# Shaping a minibinder for a peroxiredoxin surface

How does a small helical protein cover exposed hydrophobic side chains when hydroxyls, charges and backbone groups lie between them? Burying nonpolar surface is favorable, but a polar group stripped of water needs a new partner. This site on a thioredoxin-dependent peroxiredoxin from Schleiferiaceae poses that problem for a 67-residue minibinder.

Target sequence: MLNIGTDAPEFKCINQKGKTIQLSDFVGKKIVVLYFYPKDFTPGCTVQACSFRDEYEQFMEYGAEVIGISADSEESHKKFAGNYSLPFHLCSDPDGTIRKSYKVPVGFLSIFFSRITYIIGLDGKIAWAYKSNLAPASHVSEALKIVEELQLRNFQ

Starting binder: SPPLTEEERELGLRYVRGVWAFVRRKRGATREIRAREEAVLERVRRARTVAEAAAALLIDPGEYLRQ

This is the structural model for those sequences.
Amino acid sequence: MLNIGTDAPEFKCINQKGKTIQLSDFVGKKIVVLYFYPKDFTPGCTVQACSFRDEYEQFMEYGAEVIGISADSEESHKKFAGNYSLPFHLCSDPDGTIRKSYKVPVGFLSIFFSRITYIIGLDGKIAWAYKSNLAPASHVSEALKIVEELQLRNFQ
Amino acid sequence: SPPLTEEERELGLRYVRGVWAFVRRKRGATREIRAREEAVLERVRRARTVAEAAAALLIDPGEYLRQ
């Protein structure tokens, strides 16, 4: 897992709408909540995605964007986002290059690898990192606390 | 399939409870939802192997989470 204060690795990927997304598009403009999840249409991942959806307006209000990363295809992400009305970016990492650059290991019970959420500040550095395999929705509530705190610092 | 350890069983039970806690928050703790959660928990409790536990952990409550 990457250390707080290090530069967040650059990435470039295709979202569920066929749009190219890269980290440098957000640096200096938005806080980035970058979360890694195992696989579309699995219970923990569905809960996590739906939790981010339910709080998405609050993330946007705090000047944050949400980006989910998995090895699933663009087509799978389109179906997943459509089925659960997910308003944020789902980024395809089919060869695991982004996952490996962010030091996200293969996890628990082989199909439930580590759930890690990073928060990347306006300066492009890792401001926070959270790992919990067992509580998918906790990633959202913990991230919201930190994003609010960072937003307050940026306005104060 | 490797035998399921008690540590892995506890992790699986916590995982299931976390998933279904979100379902209960969205839809309420109806008798149907409690019964569905309990059935999945019981499969994890009775699992002897990692494969049996994994099968229980893949039971997706997705029908309760659609907008």

All structures and effects on binding here are computed predictions, not measurements. Each candidate is made from, and compared with, the working design, meaning the best binder so far. Residues belong to the binder unless marked as the target's.

Candidate 1. The A54->K variant's predicted grip on the target is tighter than before. In helix 3, alanine has no steady partner, whereas lysine hydrogen-bonds to target S110 and rests against target I111. A long hydrocarbon stem with a polar tip plausibly suits this mixed loop. Although L58 loses contact with target F112, K54 enters the working design.

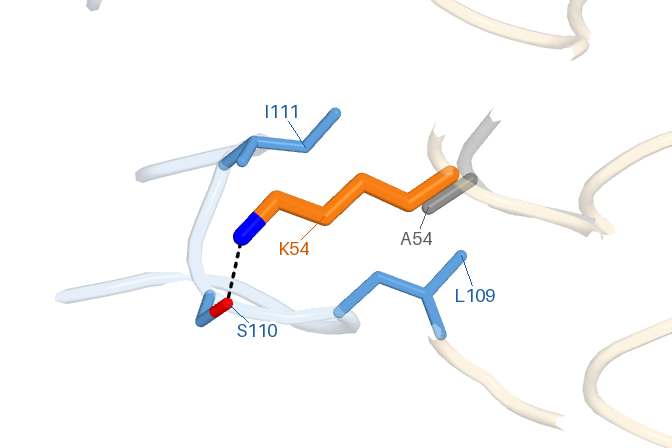
A54->K, with the old side chain in gray, the new one in orange, and target L109, S110 and I111 in blue. Here and below, any dashes link polar atoms that lie close in one sampled model; the discussion ignores those that don't recur across predictions.

Candidate 2. For the G62->T variant, predicted binding deteriorates sharply. The loop glycine only grazes target Y84, while threonine packs against it and forms a hydrogen bond. However, the backbone hydrogen bond between L65 and target R53 disappears. The loop may need a shape that glycine adopts more easily, and G62 stays.

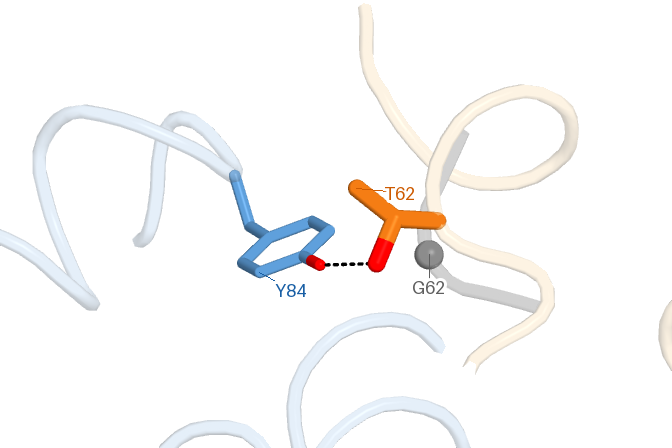
G62->T beside target Y84.

Candidate 3. According to the structural model, L57->M leaves binding essentially unaffected. This helix 3 leucine lies against target F112, and methionine keeps that contact while also reaching target I111. Either hydrophobic side chain seems adequate, and the working design keeps leucine.

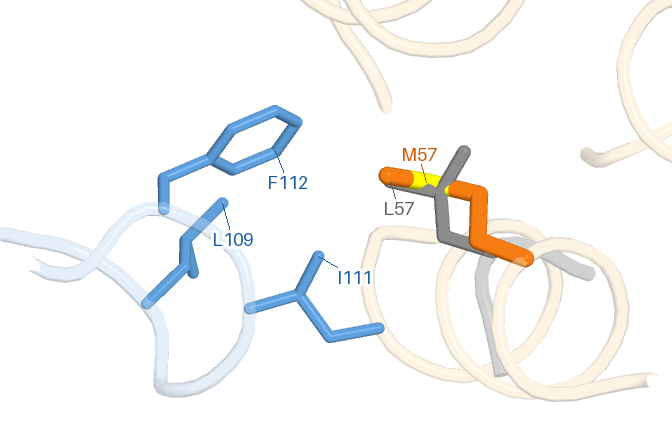
L57->M with target L109, I111 and F112.

Candidate 4. The computed verdict on L65->I is that it destabilizes binding. This loop residue still meets target T46 and V47 and keeps its backbone bond to target R53, but trades target Y84 for target C50. D60 also gains a hydrogen bond to target Y84. Branching nearer the backbone may fit less well here, and leucine is retained.

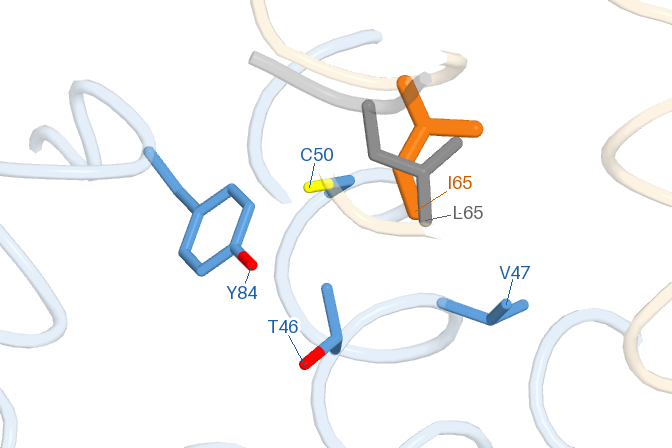
L65->I among target T46, V47, C50 and Y84.

Candidate 5. Relative to the working design, R14->K is predicted to leave complex formation about the same. Arginine in helix 1 leans on target L134, which lysine scarcely reaches, and L65 loses contact with target Y84. Neither contact appears decisive here. The mutation is not carried forward.

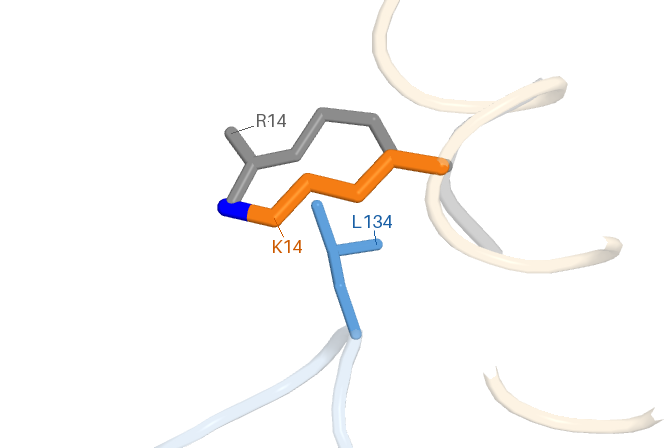
R14->K next to target L134.

Candidate 6. The takeaway for F22->M is that modelled binding deteriorates greatly. From helix 1, phenylalanine spans target V47, C50 and S51. Methionine holds only the valine, and L65 again parts from target Y84. Being hydrophobic is apparently not enough at this position, so F22 remains.

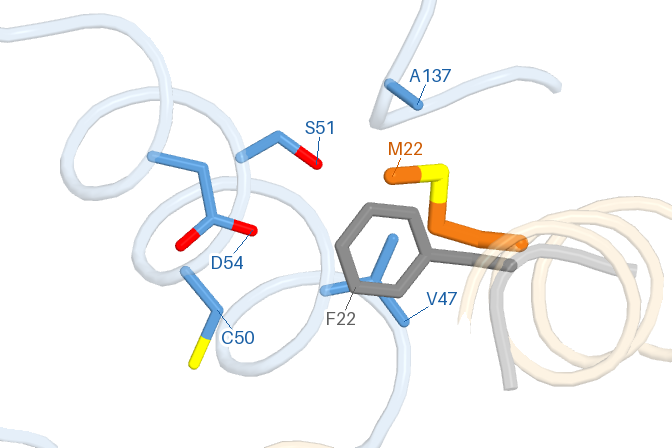
F22->M facing target V47, C50, S51 and D54.

Candidate 7. The D60->W variant's grip is predicted to be looser than before. The loop aspartate sits against target P43. Tryptophan instead contacts target F41, T42 and Y84, hydrogen-bonding to the tyrosine. Its bulk may be awkward for the loop despite the wider coverage, and the mutation is dropped.

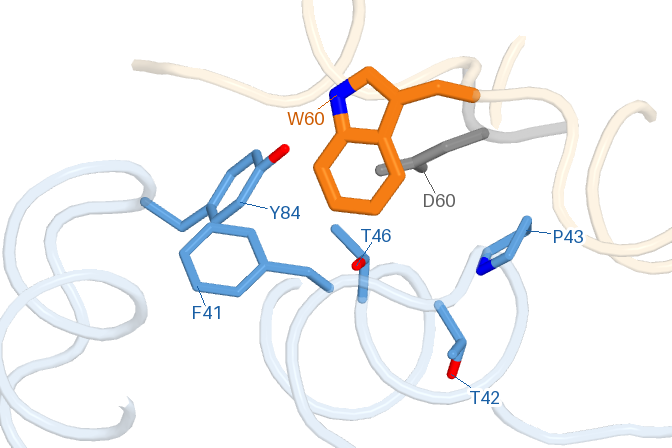
D60->W with target F41, T42, P43 and Y84.

Candidate 8. For the F22->R variant, binding is expected to persist roughly unchanged. Arginine keeps the contact with target V47 and replaces the ring's other packing with a hydrogen bond to target S51 and a salt bridge to target D54. Elsewhere, Q67 gains target S85 and L65 loses target Y84. The polar bonds may compensate for the missing ring, but F22 stays.

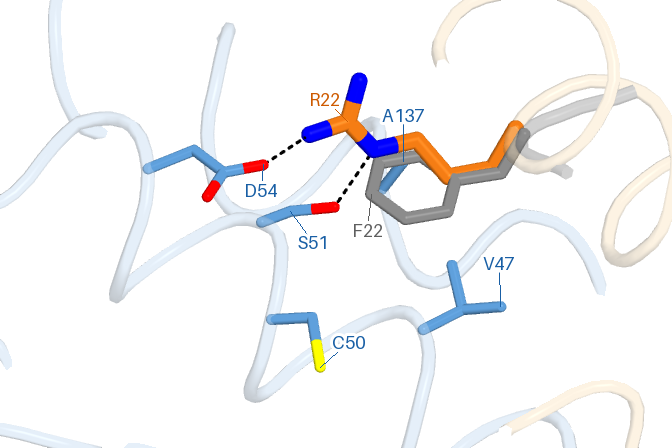
F22->R facing target V47, C50, S51 and D54.

Candidate 9. According to the model, G18->S increases binding. Glycine in helix 1 hardly contacts target L134, while serine hydrogen-bonds to that residue's backbone. A small hydroxyl-bearing side chain plausibly satisfies this polar group without crowding it. S18 joins the working design, even though L65 loses its packing against target T46 and Y84.

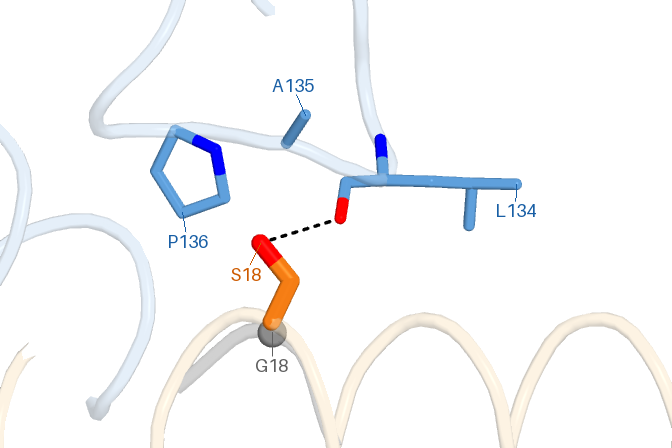
G18->S beside target L134, A135 and P136.

Candidate 10. Relative to the working design, F22->L is predicted to strongly disfavor complex formation. Like methionine, leucine touches target V47 but gives up target C50 and S51, and it offers none of arginine's polar bonds. Its shape may suit this patch poorly, and phenylalanine is kept.

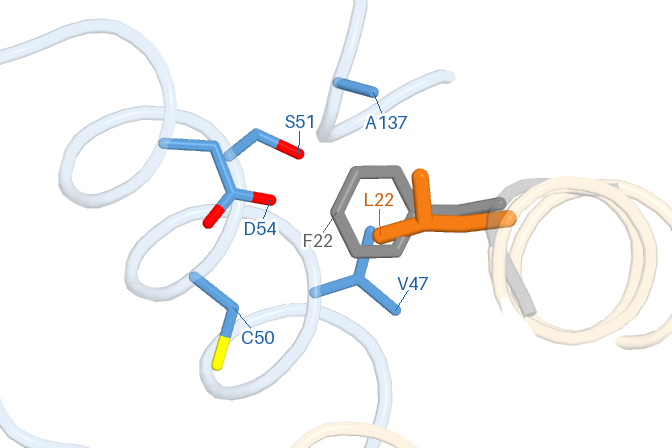
F22->L facing target V47, C50, S51 and D54.

Candidate 11. The takeaway for L11->A + D60->S is that predicted binding improves. In helix 1, alanine preserves leucine's contacts with target F112 and L134. In the loop, serine only brushes target F41 and P43, where aspartate packs against the proline and, at this stage, hydrogen-bonds to target T46. Meanwhile E8 gains target L109, and L65 recovers target T46 and Y84. Smaller side chains may let other residues settle closer, though neither mutation can be credited alone. Both are carried forward.

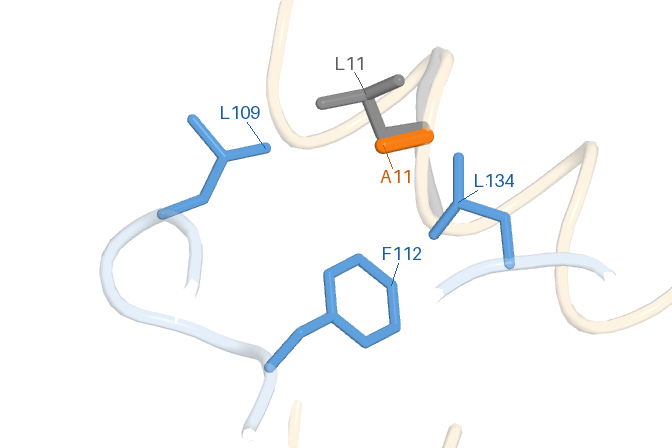
L11->A with target L109, F112 and L134.

Candidate 12. The F22->V variant's computed grip is about as tight as before. Valine retains only target V47, just as methionine and leucine do, so its own contacts do not explain the milder outcome. L65 now reaches target C50, which may compensate, and the working design has also changed since those candidates. F22 is retained.

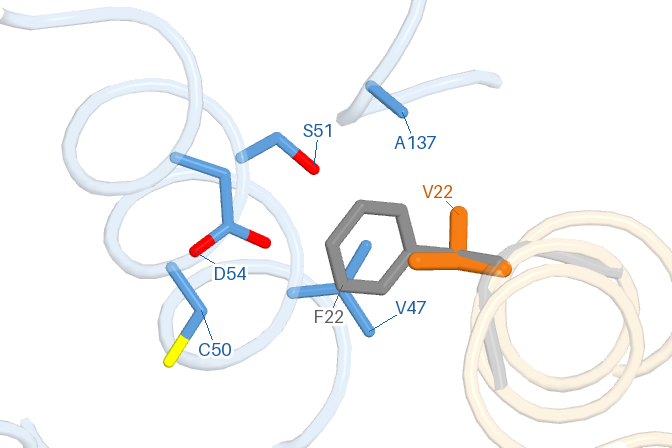
F22->V facing target V47, C50, S51 and D54.

Candidate 13. For the L58->A variant, predicted binding stays about level. Shortening this helix 3 residue removes its packing against target T42 and leaves a faint touch on target P43, while R66 gains a hydrogen bond to target N83. The leucine contact may be minor or offset by that bond. The working design is unchanged.

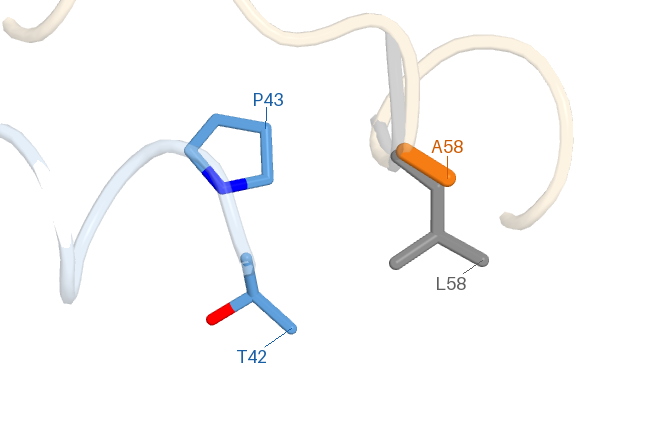
L58->A near target T42 and P43.

Candidate 14. According to the model, A11->K + K54->L decreases binding. K11 still contacts target F112 and L134. L54 stays against target I111 but cannot make lysine's hydrogen bond to the backbone of target S110. E8 also loses its hold on target L109, S110 and I111, although R66 bonds to target N83. Weaker attachment to the target's S110 loop is a likely cause, but either mutation could be responsible. Neither is kept.

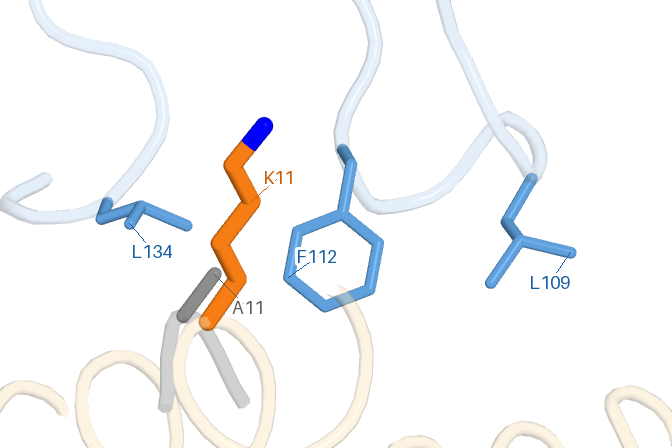
A11->K with target L109, F112 and L134.

Candidate 15. The computed verdict on Y15->H + I59->V is neutral for binding. In helix 1, tyrosine packs against target G44 and hydrogen-bonds to its backbone. Histidine bonds instead to the backbone of target L134 and adds target P136, while both rings touch target F112 and L134. One backbone bond may substitute for the other. Loop position 59 only skims target P43 either way, and the pair is set aside.

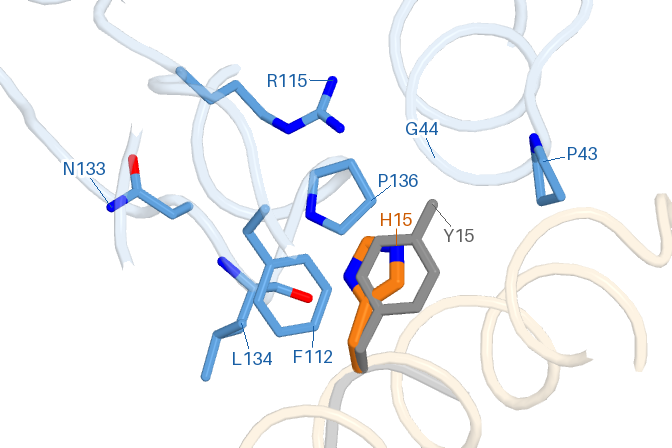
Y15->H among target G44, F112, L134 and P136.

Candidate 16. Relative to the working design, L65->M is expected to strongly disfavor complex formation. Methionine keeps all of leucine's partners and adds target C50, while R66 gains a hydrogen bond to target N83. These contacts do not explain the large drop, though ordering a more flexible side chain may carry a cost. L65 stays.

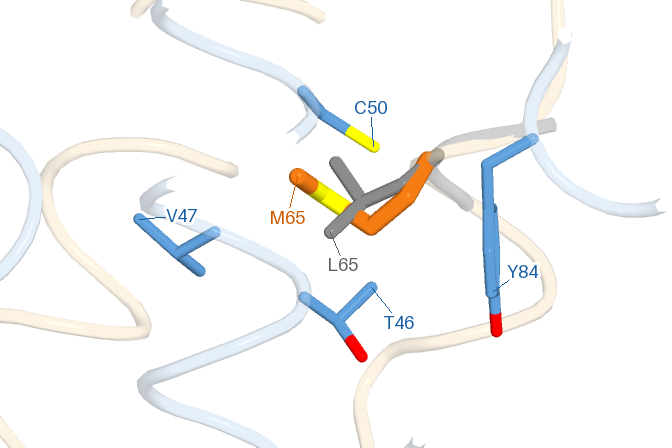
L65->M among target T46, V47, C50 and Y84.

Candidate 17. The takeaway for R14->E + F22->Y is that modelled binding deteriorates. Glutamate still rests on target L134. Tyrosine preserves the ring's packing and adds a hydrogen bond to target D54, and K26 no longer sits near the like charge of target R53. These apparently benign changes leave the loss unexplained, and the charge reversal cannot be separated from the added hydroxyl. Both mutations are discarded.

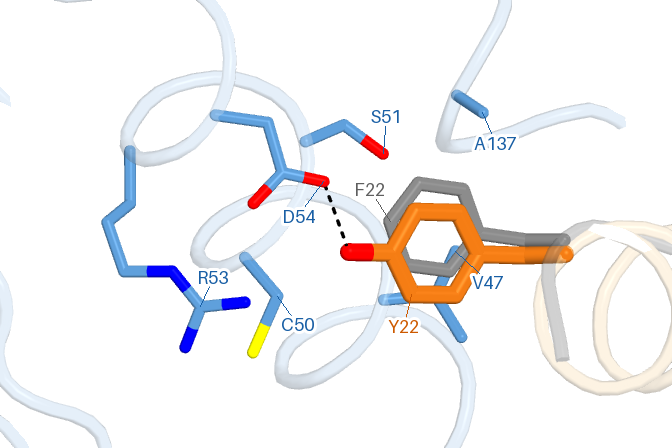
F22->Y with target V47, C50, S51, R53 and D54.

The best design overall is candidate 11, which carries L11->A + G18->S + A54->K + D60->S. It is predicted to bind far better than the starting design, and its interface is modelled with confidence.

Final binder: SPPLTEEEREAGLRYVRSVWAFVRRKRGATREIRAREEAVLERVRRARTVAEAKAALLISPGEYLRQ

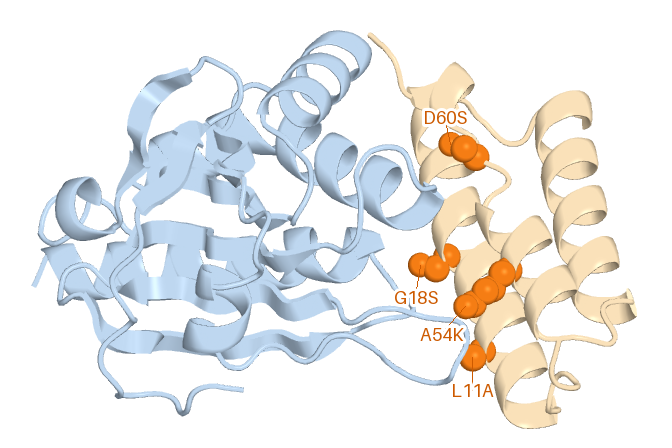
The final complex, with the target in pale blue, the binder in pale orange, and side chains that differ from the start as orange spheres.

For this target, the predictions favor hydrophobic packing accompanied by well-placed polar groups. Along helix 1, A11 and Y15 cover target F112 and L134, Y15 bonds to the backbone of target G44, V19 meets target P43 and V47, and K26 pairs with target D54. Serine is favored over glycine at position 18, although its hydrogen bond is not among the final model's contacts. Phenylalanine suits position 22 over target V47, C50 and S51, with arginine and valine each tolerated in the design where it is tried.

At the target's loop from L109 to F112, the predictions favor side chains that both pack and hydrogen-bond, as K54 and E8 do, supported by hydrophobic V50 and leucine or methionine at 57. In the binder's closing loop, they favor glycine at 62 and leucine at 65, the latter against target T46, V47 and Y84. Small residues at 11 and 60 are favored as a pair.

The predictions argue against methionine or leucine at 22, tryptophan at 60, threonine at 62, and isoleucine or methionine at 65, as well as the combinations A11->K + K54->L and R14->E + F22->Y. Several of these add contacts, so judge a new side chain by how the whole interface accommodates it.